# Mutating a minibinder against a Serratia OmpR/PhoB-type protein

The target is an OmpR/PhoB-type domain-containing protein from Serratia, and the sequence used may be just one domain of it. The binder is a 66-residue miniprotein.

Target: MKILLIDGFTKALSCKNKKVFLTDKEFLLFEYISSRRCGDNIPVSEIISHVWCGREAAIGRLNISQLIFRLRRKLELLDNAAKITFSMLNGISFSFLEKCIVLRNPYIFSFLTILIP

Starting binder: DENLHVHFQGPPSEEGLQLARKAIHARLLAMLRRAKSPERRAEIRKMIREFNEEMEEILEEFRAQQ

The site consists of strands and loops near the two ends of the target chain, chiefly M1 to F9 and F96 to P106. All structures and effects described here come from computation, and none was measured in an experiment. The starting binder has no reliably modelled position on the target.

## Design 1: P12M

P12M, in a binder loop, is predicted to improve binding. The binder now takes up a defined position, with M12 resting against target D7 and N105. Methionine probably offers reach and flexibility that proline's ring lacks. This becomes the best design so far.

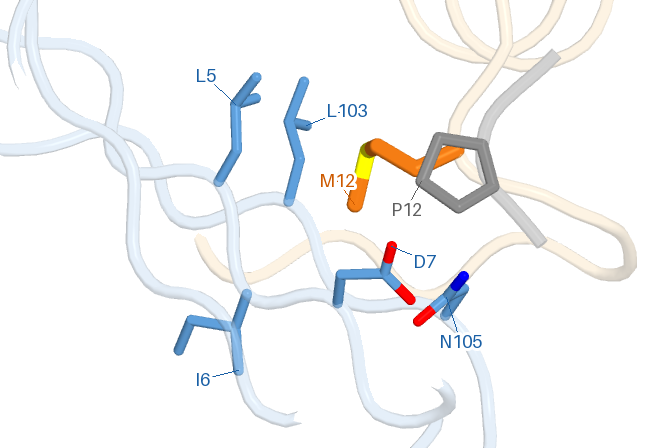
P12M near target D7, L103 and N105, with the old side chain in gray, the new one in orange and target residues in blue. These views use one predicted model apiece and draw its polar contacts as dashes; a bond that most other predictions lack is treated as absent in the text.

## Design 2: L4I

Swapping leucine for isoleucine at binder loop position 4 is predicted to boost binding. Both residues touch target I101 and form backbone hydrogen bonds with C100 and V102. The difference may lie farther along, where binder M12 trades target D7 for L103 and R104. L4I is kept.

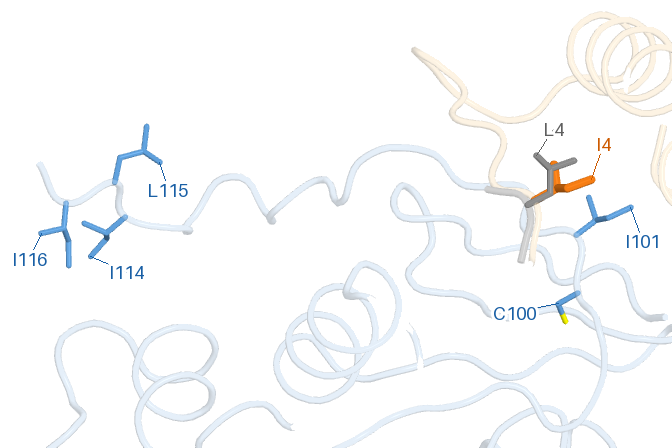
L4I beside target C100 and I101.

## Design 3: I4V

I4V is predicted to diminish binding. Valine keeps the same target partners, but binder M12 leaves L103 and R104 and returns to D7. Since valine is β-branched like isoleucine, branching alone seems not to explain isoleucine's advantage. I4 stays.

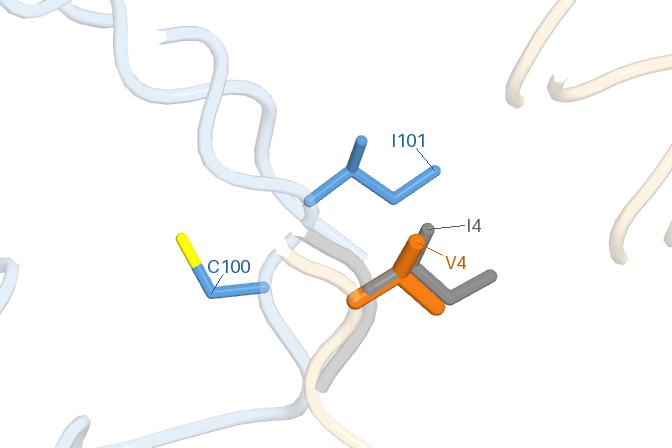
I4V next to target C100 and I101.

## Design 4: I4L, F51Y and E61V

Together, I4L, F51Y and E61V are predicted to impair binding severely. L4 reverses an earlier gain, and binder M12 again loses target L103 and R104. In the binder's second helix, Y51 keeps target I3 and I101 but loses M1, while V61 gives up a faint contact with N17. How the loss divides among them is unknown, and all are dropped.

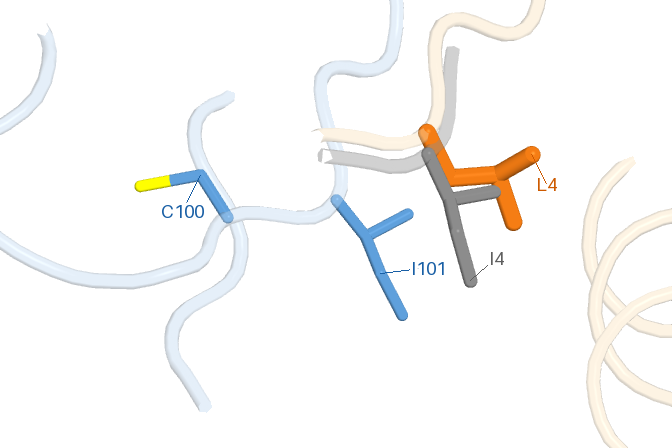
I4L with target C100 and I101.

## Design 5: F8L

In the binder's strand, F8L is predicted to improve binding. Leucine keeps the backbone hydrogen bond to target R104 but lacks the ring's contacts with L103 and N105. Binder A20 and I24 now reach L103, although V6 and M12 lose it. The smaller side chain may let the first helix settle closer. F8L is carried forward.

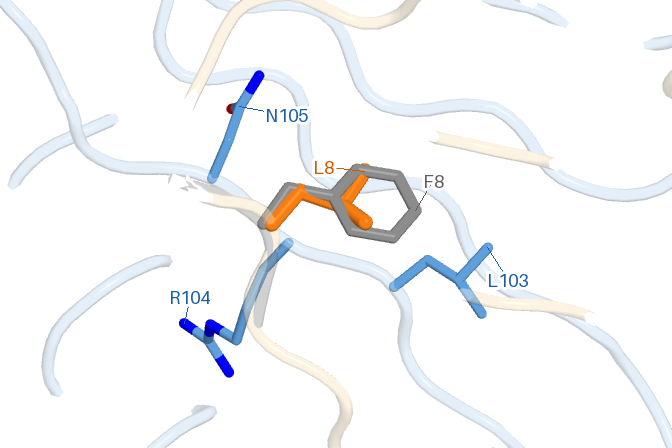
F8L alongside target L103, R104 and N105.

## Design 6: H5R

The strand mutation H5R is predicted to diminish binding. Histidine lies against target V102 and hydrogen-bonds to R104, whereas arginine abandons both for the backbone of S34. A positive charge may be unwelcome so near R104. H5 remains.

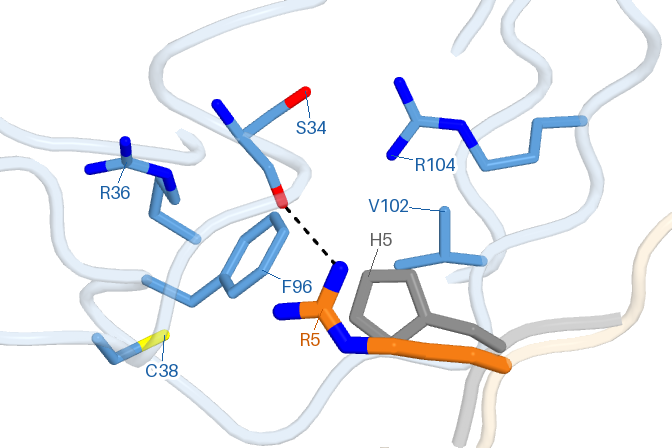
H5R among target S34, V102 and R104.

## Design 7: G10L, A20L and E54D

Combining G10L, A20L and E54D is predicted to impair binding sharply, and the binder can no longer be placed reliably. Beforehand, binder loop residue G10 makes a backbone hydrogen bond to target N105, and A20 in the first helix touches L103. E54, in the second helix, meets K2 and I3 and hydrogen-bonds to the I3 backbone. Lost flexibility, crowding or shorter reach could each contribute. None is kept.

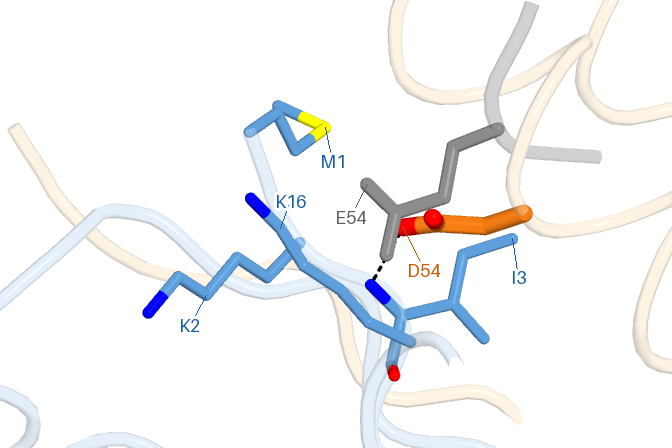
E54D near target M1, K2 and I3.

## Design 8: H5T

With H5T, predicted binding is essentially unchanged. Threonine sits against target V102 and R104 without histidine's hydrogen bond, which suggests that bond is dispensable. Binder N3 and I4 lose contact with target F96 and I101, respectively. The best design so far keeps H5.

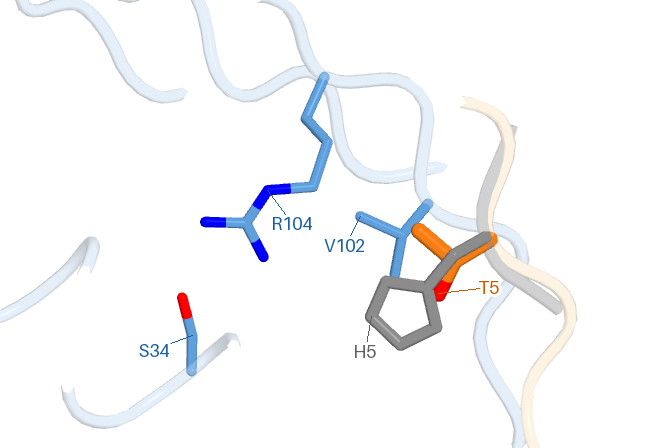
H5T beside target V102 and R104.

## Design 9: I4W

I4W leaves predicted binding about where it was. Tryptophan preserves the target I101 contact and the backbone bonds to C100 and V102, while binder V6 replaces A20 and I24 against L103. Position 4 apparently has room for bulk but gains nothing from it, so I4 is retained.

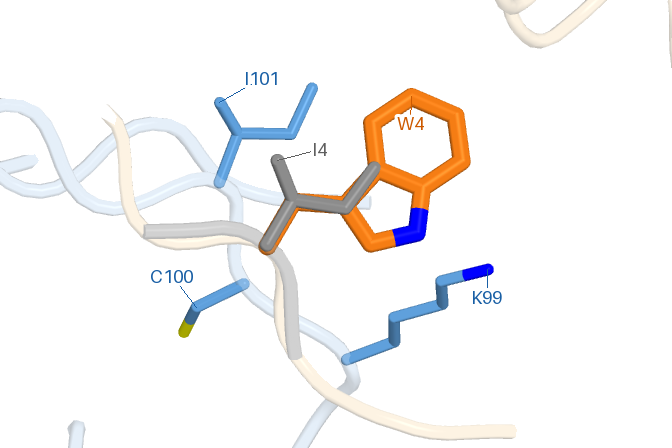
I4W near target K99, C100 and I101.

## Design 10: A20G

A20G, in the first helix, is predicted to boost binding. Glycine only grazes target L103 and binder I24 loses it, but binder V6, L8 and M12 all gain contact with it. Glycine usually destabilizes a helix, yet removing the methyl group may let these neighbours close around L103. A20G joins the best design so far.

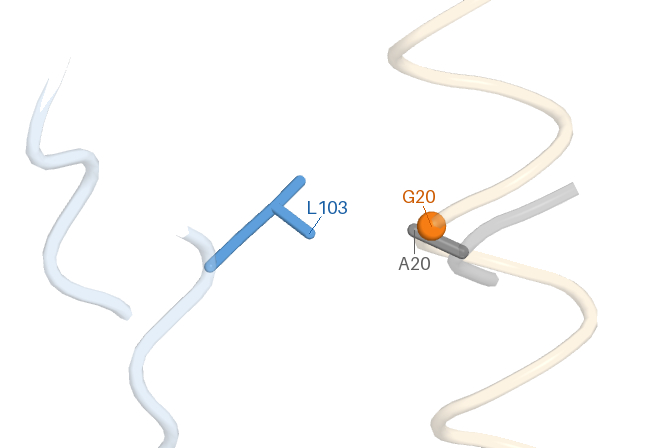
A20G facing target L103.

## Design 11: H5N, G10H and M12P

The trio H5N, G10H and M12P is predicted to diminish binding greatly, leaving no dependable docking position. It replaces H5 against target F96 and V102, G10 at N105, and M12 against D7, L103, R104 and N105. Restoring proline is a natural suspect given design 1, but the other mutations may matter too. All are discarded.

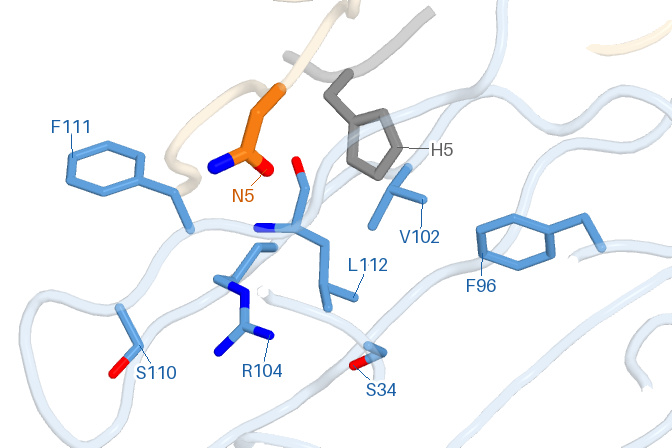
H5N near target F96, V102 and R104.

## Design 12: H5V, M31R and Q65E

H5V, M31R and Q65E are jointly predicted to improve binding. V5, a good strand former, keeps target V102 and exchanges F96 for R104. In the helices, position 31 has no lasting target contact before or after, and E65 newly brushes K19. Binder E43 gains a salt bridge with target K99, while I4 loses its backbone bond to C100. No single mutation can be credited, and all three are carried forward.

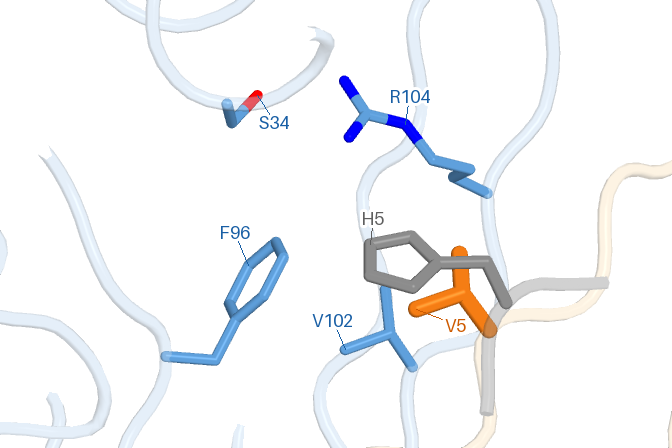
H5V with target F96, V102 and R104.

## Design 13: N3W

For the loop mutation N3W, the prediction is a steep fall in binding. Asparagine hydrogen-bonds to the backbone of target L97 and C100. Tryptophan instead lies against K2, A81 and C100, with backbone bonds to C100 and I101. The binder shifts, and its I4 and V6 lose their backbone bonds to target V102, so the large ring probably disrupts the strand pairing. N3 stays.

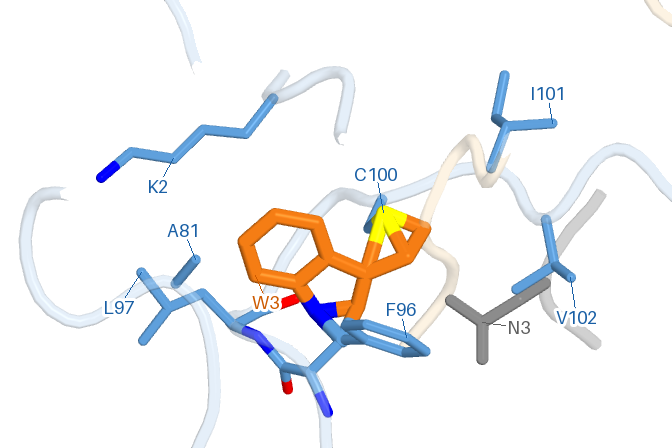
N3W near target K2, A81, L97 and C100, with the old binder overlaid on the new pose.

## Design 14: I24F

I24F, in the first helix, is predicted to impair binding heavily. Phenylalanine still touches target I101, but binder L8 and M12 both lose L103, and M12 also loses R104. The ring may disturb the surrounding packing. The mutation is rejected.

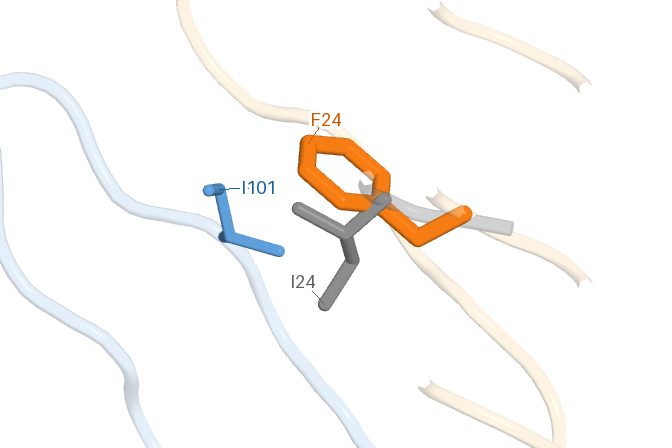
I24F against target I101.

## Design 15: H7P

Putting proline into the strand with H7P is predicted to diminish binding. Histidine's contact with target R104 becomes marginal, and binder M12 comes away from L103, R104 and N105. Proline restricts the backbone and lacks an amide hydrogen, so it likely distorts the strand leading to that loop. H7 is retained.

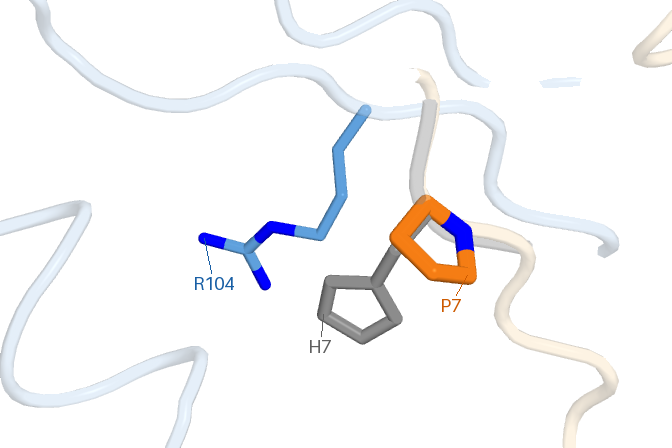
H7P beside target R104.

## Design 16: H7I, G20A and P38E

A large drop in binding is predicted for H7I, G20A and P38E together. I7 keeps target R104 and adds P106, A20 only skims L103, and position 38 in the second helix still makes no consistent target contact. Binder L8 and M12 lose L103. That fits the return of the methyl group removed in design 10, but does not single it out. None is adopted.

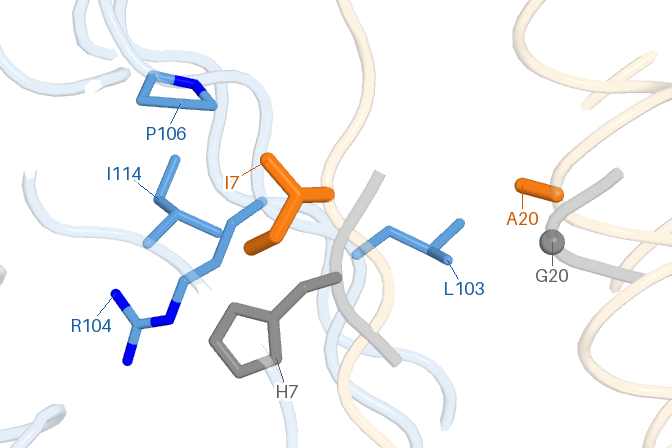
H7I and G20A near target L103, R104 and P106.

## Design 17: I24L

I24L is predicted to impair binding markedly. Leucine keeps target I101 and adds L103, while binder I4 regains its backbone bond to C100 and M12 loses N105. These contacts hardly explain so large a loss. Taken with I24F, the result suggests that isoleucine's particular shape matters here, and I24 stays.

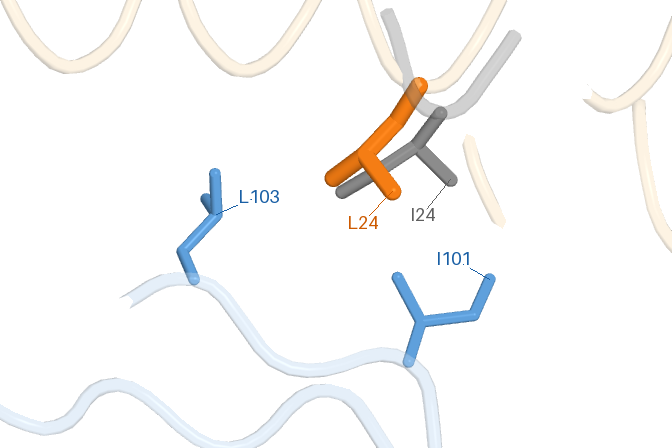
I24L alongside target I101 and L103.

## What the predictions favor

Design 12 is the best overall, with far better predicted binding than the start and a confidently modelled interface. It carries L4I, H5V, F8L, P12M, A20G, M31R and Q65E.

Final binder: DENIVVHLQGPMSEEGLQLGRKAIHARLLARLRRAKSPERRAEIRKMIREFNEEMEEILEEFRAEQ

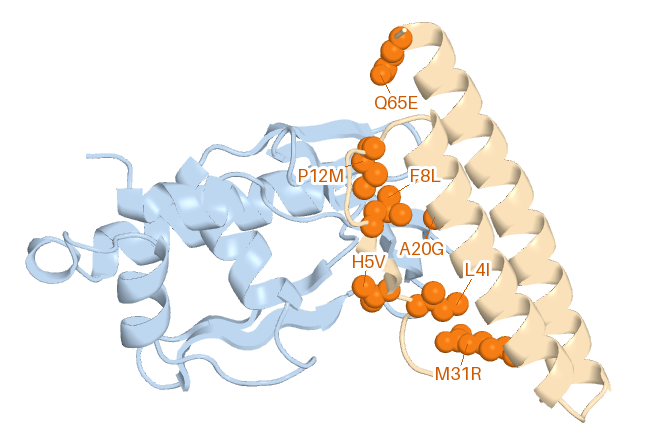
The final complex, with the target in pale blue, the binder in pale orange and side chains that differ from the start as orange spheres.

The predictions favor a binder that pairs with the target's strand, using backbone hydrogen bonds from binder I4, V6 and L8 to target V102 and R104. Binder N3 secures one end through the backbone of target L97 and C100, and G10 holds the other at N105.

Around target L103, they favor aliphatic side chains at binder positions 6 and 8, a flexible methionine at 12, and glycine at 20, apparently to leave room. Against target I101, isoleucine is preferred at 24, and isoleucine or tryptophan at 4. Position 5 accepts histidine or threonine, with valine appearing in the best combination. Binder F51, E54, M55 and I58 cover target I3, and E43 pairs with K99, though none of these was tested alone.

The models disfavor tryptophan at binder position 3, leucine or valine at 4, arginine at 5, proline at 7 or 12, and phenylalanine or leucine at 24. A mutation that keeps its own contacts can still lower predicted binding, so check what happens to its neighbours too.